How can a small helical protein grip a surface where aromatic and aliphatic side chains lie among charged groups and exposed backbone? It must cover the greasy parts while finding partners for any polar groups it buries. Here that surface belongs to a DUF1579 domain-containing protein from a Gemmatimonadota bacterium, and the binder has 73 residues.

Target sequence: MGMGQSGHRSGRMLGVGALALVGCLGQQEIQGQAEVLGVADVREQFEQMARPGGFWATSNAEYATPESGEPNEYRMAFTLTSDGHSISGCMWGSPTPEGASPFWFFFHAWDPTTNSVLAYQSSPSGAVAIGREIRAADGGMESIQDLKFPGGENQRVRHLNRRVHPDTLASRSFDGSSTSEDEWEPRRSYTWIWRASQESNPC

Starting design, the first lead: DDDDIDDVDVDAMYELVKEMEKYYGTAAKVILKLIKKLQKLESKGGKSKKDRKEIRRLKRKAVKMVRDLMKRV

Predicted structure:
């Protein structure tokens, strides 16, 4: 049991060796990213997302135009269920006139038979998205879902989510191509920041 | 194609988006204003080729906006 911990990262000194390592590490990424998603990782991730006493918030200023009518901010909050093997939550816009009205409700659960997370969400519009999350190539999480509209149309959607700091989640979304299963069209990027708050939330 | 867009039921779309207003707020209201404009143009019968082209354009816009509304985030 060694005491080789380097807990302080005061990287004030940069050597030539650090620059040479950048090119080599790019290829090793492939060998490390195939790590099978484990239940302990998933429960820890759910626990971080379901933090009490606040919510996750992201600016929507880029998309909140008079033409769209979208809110300036989106918020989401989560609650652990099934002893941390699942998580539920919802998403709403802010500011809202009197009372927040969630437009997405989430339920995600660990699936031990596939080493993945079942990812389900539903909307009061009648739309649903259902699919799975797995470990992404960059070490974060990749979600692929079928978004099902009330009229019967389907749209494949993809999210690449990575926690870049305990209080910060980077999310990029993509729409699936109608002509190729392997093609994804970039859609939106959001940075979600944890915000401690005594405000009640609509979840 | 244009024939598919001509089949869009504007009144049904209005009722759907109206039910969504409680959840989507201003975004639904923006779409409802567009749909009301469509309802007026259709009730006048699309008297010219220019009017019929405008109706199709607005229908495509409204359908896209409704889809984007449901997709949100």
């Amino acid at each position: 049991m060694g005491m080789g911990q380097s807990g302080h990262r005061s990287g004030r000194m940069l050597g030539v060796g650090a620059l040479a390592l950048v090119g080599c590490l790019g290829q090793q990424e492939i060998q490390g990213q195939a790590e099978v998603l484990g239940v302990a990782d998933v429960r820890e991730q759910f626990e971080q997302m379901a933090r009490p006493g606040g919510f996750w918030a992201t600016s929507n200023a880029e998309y909140a135009t008079p033409e769209s009518g979208e809110p300036n901010e989106y918020r989401m909050a989560f609650t652990l269920t099934s002893d941390g093997h699942s998580i539920s939550g919802c998403m709403w816009g802010s500011p809202t006139p009197e009372g927040a009205s969630p437009f997405w409700f989430f339920f995600h659960a660990w699936d031990p038979t596939t080493n993945s997370v079942l990812a389900y969400q539903s909307s009061p519009s009648g739309a649903v998205a259902i699919g799975r999350e797995i470990r992404a190539a960059d070490g974060g999480m990749e979600s692929i879902q079928d978004l099902k509209f009330p009229g019967g149309e389907n749209q494949r959607v993809r999210h690449l989510n990575r926690r870049v700091h305990p209080d910060t989640l980077a999310s990029r979304s993509f729409d699936g191509s109608s002509t190729s299963e392997d093609e994804w069209e970039p859609r939106r990027s959001y940075t979600w920041i944890w915000r401690a708050s005594q405000e009640s939330n609509p979840c | 194609d244009d024939d598919d867009i001509d089949d869009v039921d504007v009144d049904a779309m209005y009722e759907l988006v109206k039910e969504m207003e409680k959840y989507y707020g201003t975004a639904a209201k923006v779409i409802l204003k567009l749909i009301k404009k469509l309802q007026k143009l259709e009730s006048k019968g699309g008297k010219s080729k220019k009017d019929r082209k405008e109706i199709r354009r607005l229908k495509r816009k409204a359908v896209k906006m409704v889809r984007d509304l449901m997709k949100r985030v």

All structures and binding effects below are computed, not measured. Edited residues are the binder's, and the partners they touch are the target's.

## Variant 1: R72I

Problem: Arg72, in the binder's tail, packs against Tyr74 and Phe103, hydrogen-bonds to Tyr74, and bonds through its backbone to Trp104. Where does R72I stand against the current lead in predicted binding?

Solution: Far behind. No reliable pose emerges, so the new contacts are unknown. Short, branched isoleucine may be a poor substitute for arginine's reach and flat, polar tip.

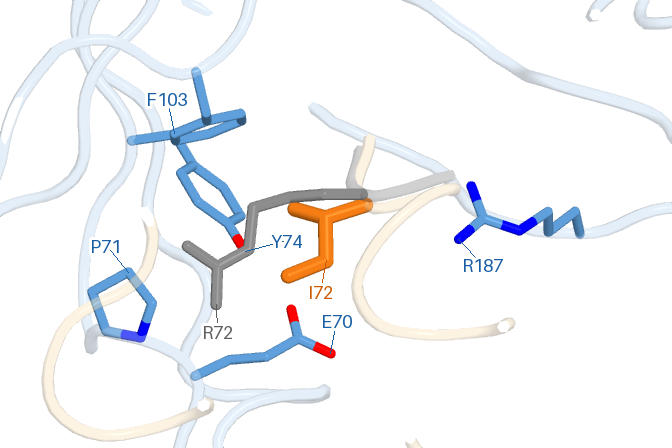
R72I near Tyr74 and Phe103, with the old side chain gray, the new one orange and target residues blue. These views use one predicted model apiece and draw its polar contacts as dashes; some don't hold up in repeat predictions, and the text doesn't count them.

## Variant 2: K22P

Problem: Lys22, in helix 1, makes a backbone hydrogen bond to Ser101. Is K22P predicted to bind more tightly or more loosely?

Solution: More tightly, and it becomes the current lead. Pro22 keeps the same bond, so contacts do not explain the gain. Proline may stiffen the backbone in a useful shape.

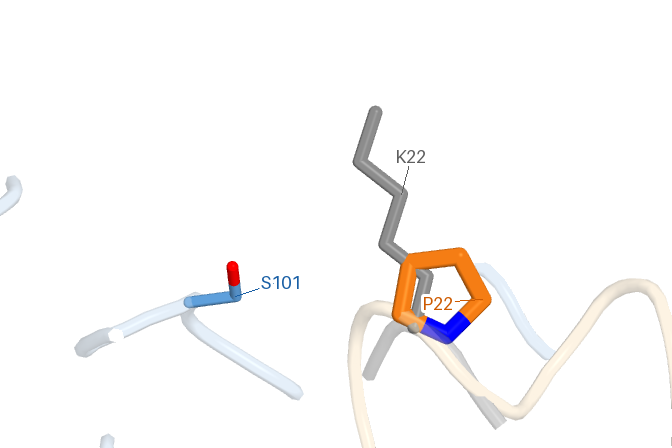
K22P beside target Ser101.

## Variant 3: K71Y+V73Q

Problem: Lys71 touches Leu147, Phe149 and the like-charged Arg187, and forms a salt bridge with Asp175. Val73 nestles against Tyr74, Met91, Phe103 and Tyr190. Claim: K71Y+V73Q binds better in the model. Agree or disagree?

Solution: Disagree; it is predicted to bind worse. Tyr71 adds Val157 and hydrogen-bonds to Asp175. Gln73 bonds to Gln121 but leaves all three aromatic partners, perhaps a costly trade, though the edits are not separated.

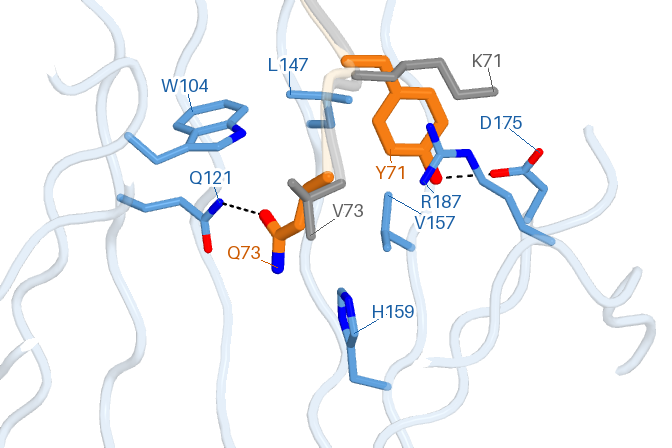
K71Y+V73Q with target Trp104, Gln121, Leu147, Val157 and Asp175.

## Variant 4: D1I+R72K

Problem: Asp1 has no lasting target contact, while Arg72 lies against Tyr74 and Phe103. What would you expect D1I+R72K to do to binding?

Solution: Probably weaken it greatly. Ile1 also stays free. Lys72 keeps the charge and packing and touches Glu70, but loses the Tyr74 hydrogen bond. Charge alone may not suffice, although D1I could contribute.

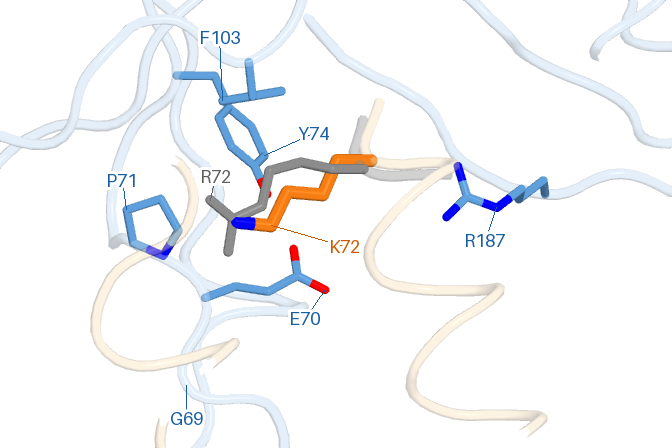
R72K among target Glu70, Tyr74 and Phe103.

## Variant 5: V30F+R67W

Problem: Val30 grazes Pro66 and Glu67, and the binder's Arg67 forms a salt bridge with Glu153. Is V30F+R67W tolerated without loss of predicted affinity?

Solution: No, much is lost. Trp67 lies on Phe149 and Glu153 without the salt bridge. Phe30 meets Gly69, while binder Thr26 loses its packing there and Ala27 its backbone bond. Either disruption could matter.

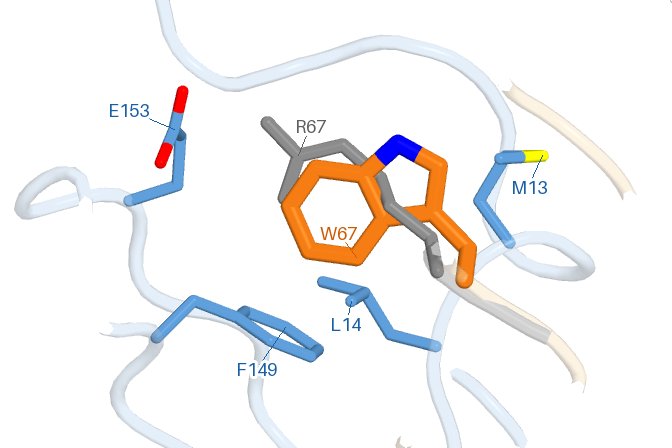
R67W near target Phe149 and Glu153.

## Variant 6: R67Q

Problem: R67Q changes only the arginine that pairs with Glu153. Where does it stand in predicted binding?

Solution: Behind the current lead. Gln67 rests on Phe149, but a neutral amide cannot form a salt bridge. This suggests the charge pair is valuable, though backbone bonds in the binder's tail also rearrange.

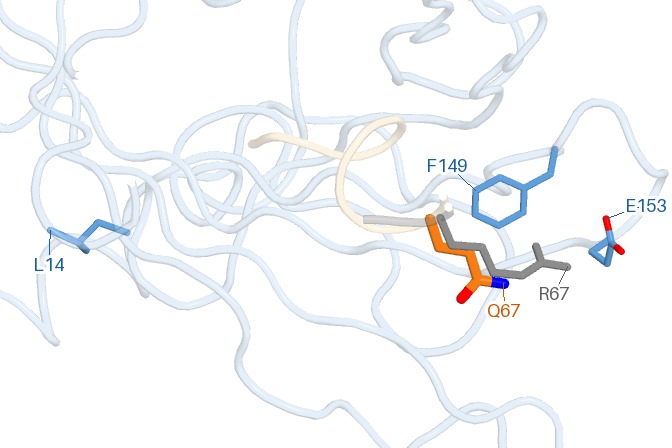
R67Q with target Phe149 and Glu153.

## Variant 7: L16Y+K71Y

Problem: Leu16 only brushes Ser125, and Lys71 sits between Asp175 and Arg187, touching Leu147 and Phe149. Should L16Y+K71Y bind more tightly or more loosely?

Solution: More tightly, by prediction, and both edits join K22P in the current lead. Tyr16 packs against Ser125 and bonds to its backbone. Tyr71 covers Leu147, Phe149 and Val157, and bonds to Asp175 and, through its backbone, Arg187. Binder Arg67 gains a bond to Gln155.

A neutral ring with a hydroxyl plausibly suits this mixed patch and relieves repulsion from Arg187. Neither edit earns sole credit, but suspicion in variant 3 now leans toward V73Q.

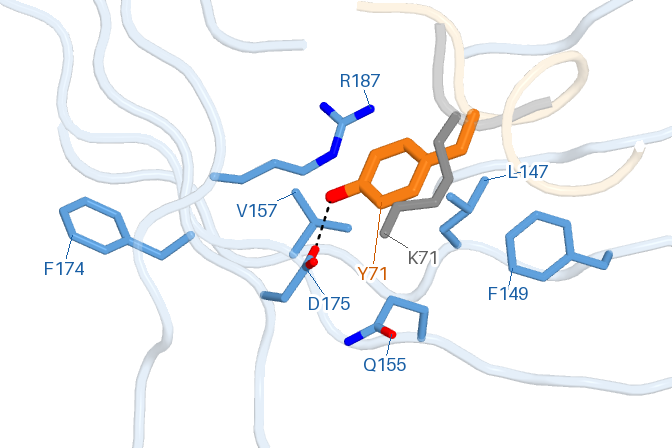
K71Y among target Leu147, Phe149, Val157, Asp175 and Arg187.

## Variant 8: M20H+R72I

Problem: Met20 rests on Pro124 and Ser125, and Arg72 on Tyr74 and Phe103. Claim: M20H+R72I improves modelled binding. Agree or disagree?

Solution: Disagree; it is predicted to be far worse, with no dependable pose. R72I did the same alone, so little can be inferred about histidine.

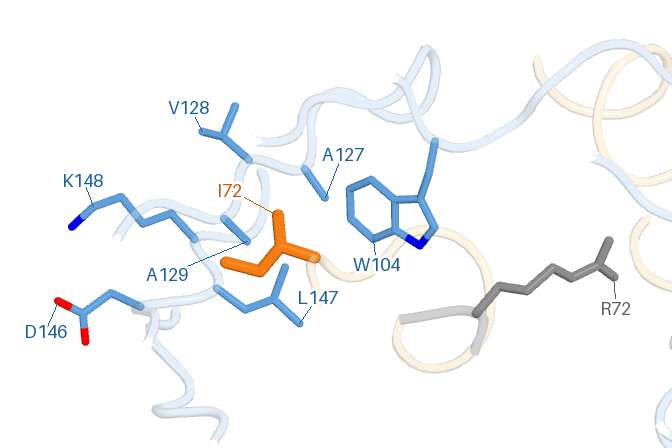
R72I, with the variant overlaid on the earlier design's pose, near target Trp104, Ala127 and Leu147.

## Variant 9: R72Q

Problem: Arg72 both packs against Tyr74 and hydrogen-bonds to it. What would you expect R72Q to do to binding?

Solution: Probably weaken it sharply. Gln72 keeps the packing and both hydrogen bonds and adds Glu70, so contacts explain little. Arginine's charge and broad guanidinium group may matter beyond those bonds.

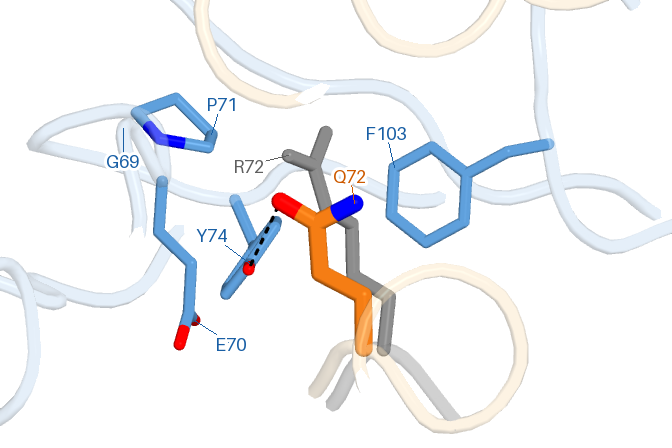
R72Q beside target Glu70, Tyr74 and Phe103.

## Variant 10: Y24S+M70L

Problem: Tyr24 packs against Phe103 and Ser125 and bonds to Ser123. Met70 spans Ser125, Phe149 and Pro150. Is Y24S+M70L tolerated without loss of predicted affinity?

Solution: No, the loss is large. Ser24 makes no lasting contact, and Leu70 keeps only Phe149. Both shorter side chains probably leave gaps, in unknown shares.

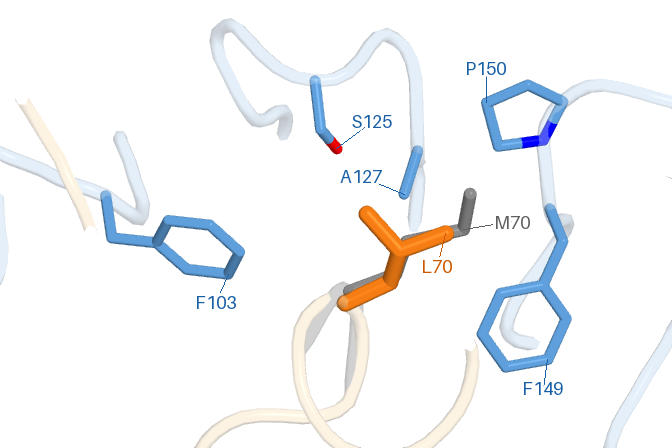
M70L near target Ser125, Phe149 and Pro150.

## Variant 11: K29M

Problem: Lys29, in helix 2, forms a salt bridge with Glu98. Where does K29M stand in predicted binding?

Solution: About level with the current lead, which keeps lysine. Met29 simply leans on Glu98. Either the bridge contributes little or packing compensates.

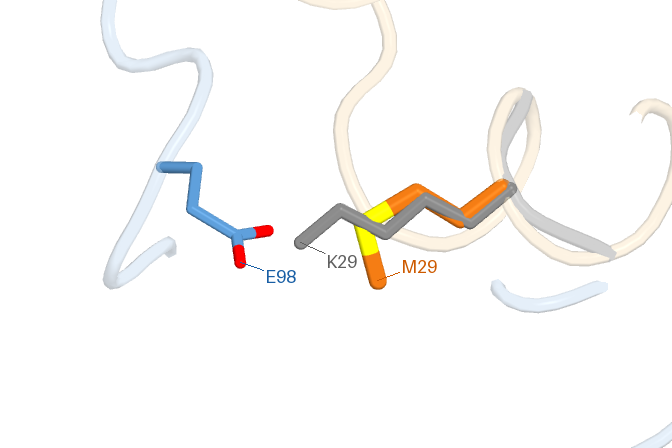
K29M beside target Glu98.

## Variant 12: A27Y+R67S

Problem: Ala27 lies against Gly69, bonded backbone to backbone. Arg67 engages Phe149, Glu153 and Gln155. Is A27Y+R67S predicted to bind more tightly or more loosely?

Solution: Far more loosely, and no trustworthy pose is found. Tyrosine may crowd the target loop, and serine cannot supply the salt bridge; either could be responsible.

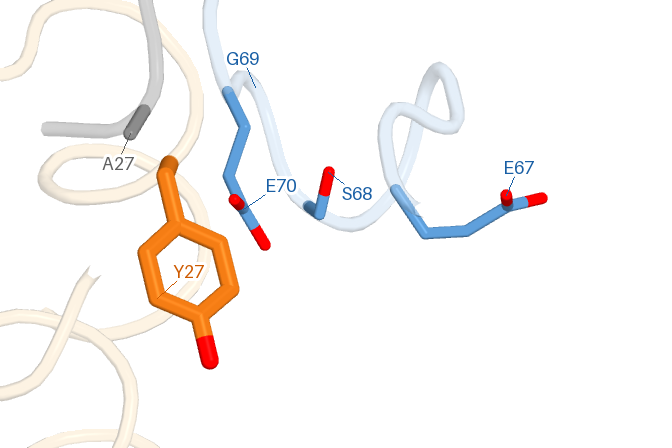
A27Y by the target loop from Glu67 to Glu70.

## Variant 13: R72M

Problem: Arg72 lies along the rings of Tyr74 and Phe103. Claim: R72M is a better binder in the model. Agree or disagree?

Solution: Disagree; it is predicted to bind worse, though the drop is milder than with glutamine. Met72 retains the packing and Trp104 bond and touches Glu70, but cannot bond to Tyr74. A long, flexible chain seems to replace only part of arginine's role.

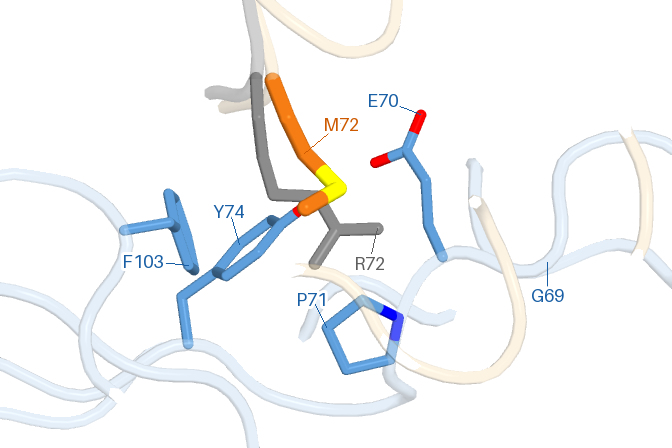
R72M with target Glu70, Tyr74 and Phe103.

## Variant 14: Y24F+A27M

Problem: Tyr24's hydroxyl bonds to Ser123, and Ala27's backbone to Gly69. What would you expect Y24F+A27M to do to binding?

Solution: Probably weaken it a great deal. Phe24 still packs against Phe103 and Ser125, and Met27 touches Gly69 and Glu70, but both hydrogen bonds vanish. Packing apparently cannot make up for losing the pair.

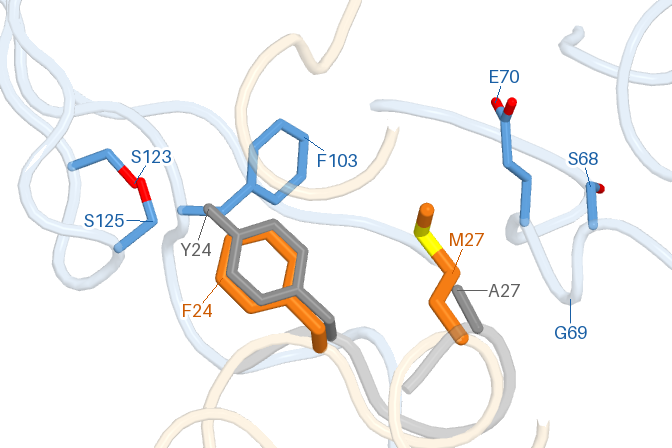
Y24F+A27M with target Gly69, Glu70, Phe103, Ser123 and Ser125.

## Variant 15: Y16Q+A27P

Problem: Tyr16 bonds to the backbone of Ser125, and Ala27 to that of Gly69. Is Y16Q+A27P tolerated without loss of predicted affinity?

Solution: No, affinity falls. Gln16 merely skims Pro150. Pro27 touches Gly69 without the bond, consistent with proline's missing amide hydrogen. Binder Tyr24 also loses its Ser123 bond, so the cost may be spread out.

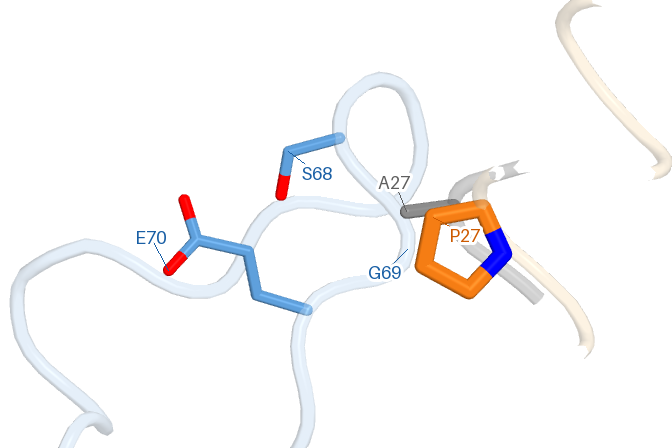
A27P near target Ser68, Gly69 and Glu70.

## Variant 16: R72P

Problem: Arg72 holds Tyr74 and Phe103 with its side chain and Trp104 with its backbone. Where does R72P stand in predicted binding?

Solution: Far behind the current lead. Pro72 touches Tyr74 and Met91, and its backbone bonds to Arg187 instead. The pose shifts, and binder Tyr16 and Tyr24 lose their hydrogen bonds, suggesting that the tail helps position the helices.

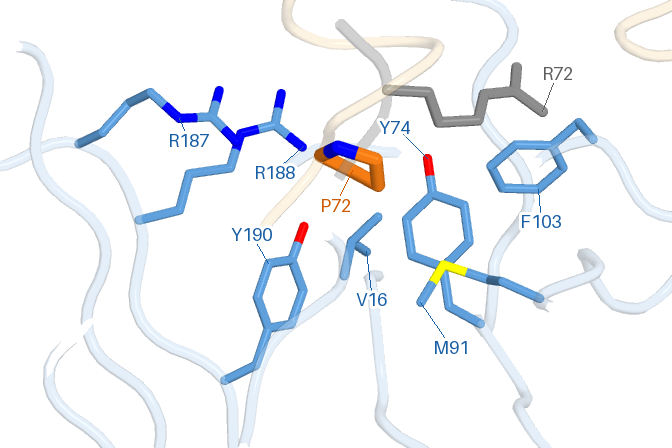
R72P among target Tyr74, Met91, Phe103 and Arg187.

## Variant 17: R72K+V73A

Problem: Arg72 and Val73 both touch Tyr74 and Phe103, and Val73 also reaches Met1, Met91 and Tyr190. Is R72K+V73A predicted to bind more tightly or more loosely?

Solution: More loosely. Lys72 packs only against Glu70. Ala73 gains a backbone bond to Gly17 but loses Met1 and Tyr190. Reduced aromatic contact is a plausible cause, though it leaves unexplained why the drop is milder than in variant 4.

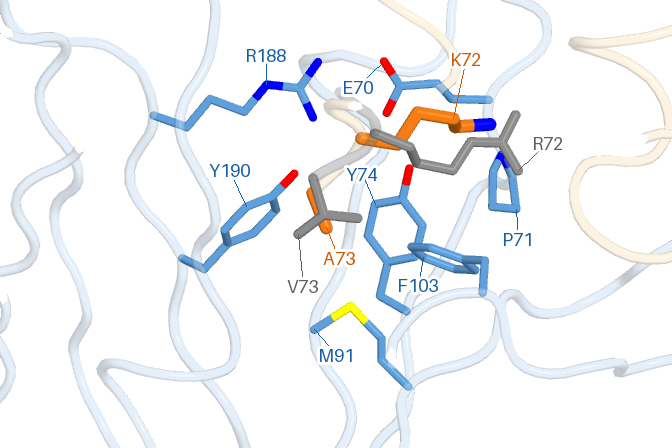
R72K+V73A with target Glu70, Tyr74, Met91, Phe103 and Tyr190.

## What this target wants

The best design is variant 7, carrying L16Y+K22P+K71Y. It is predicted to bind far better than the start, with a confidently modelled interface.

Final sequence: DDDDIDDVDVDAMYEYVKEMEPYYGTAAKVILKLIKKLQKLESKGGKSKKDRKEIRRLKRKAVKMVRDLMYRV

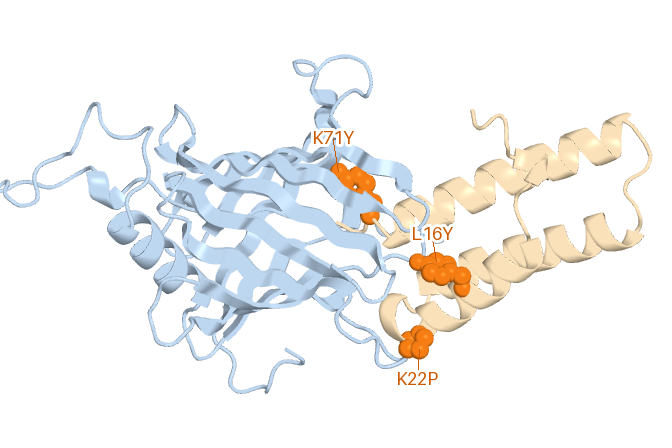
The final complex, with the target pale blue, the binder pale orange and side chains that differ from the start as orange spheres.

The predictions most clearly favor arginine at binder position 72, against target Tyr74 and Phe103; no replacement tried matches it. They also favor arginine at 67, opposite Glu153, and proline at 22, whose benefit may be conformational. Lys29 appears more negotiable.

From paired edits, and so less firmly, they favor tyrosine at 71 over the Leu147 and Phe149 patch, compact hydrophobic valine at 73, and methionine at 70. Tyrosines at 16 and 24 offer both packing and hydrogen bonds around target Ser123 and Ser125, while small Ala27 keeps its backbone close to Gly69.

On these predictions, avoid replacing the two arginines, shrinking Val73 or making it polar, removing the hydroxyls at 16 and 24, and placing bulk or proline at 27.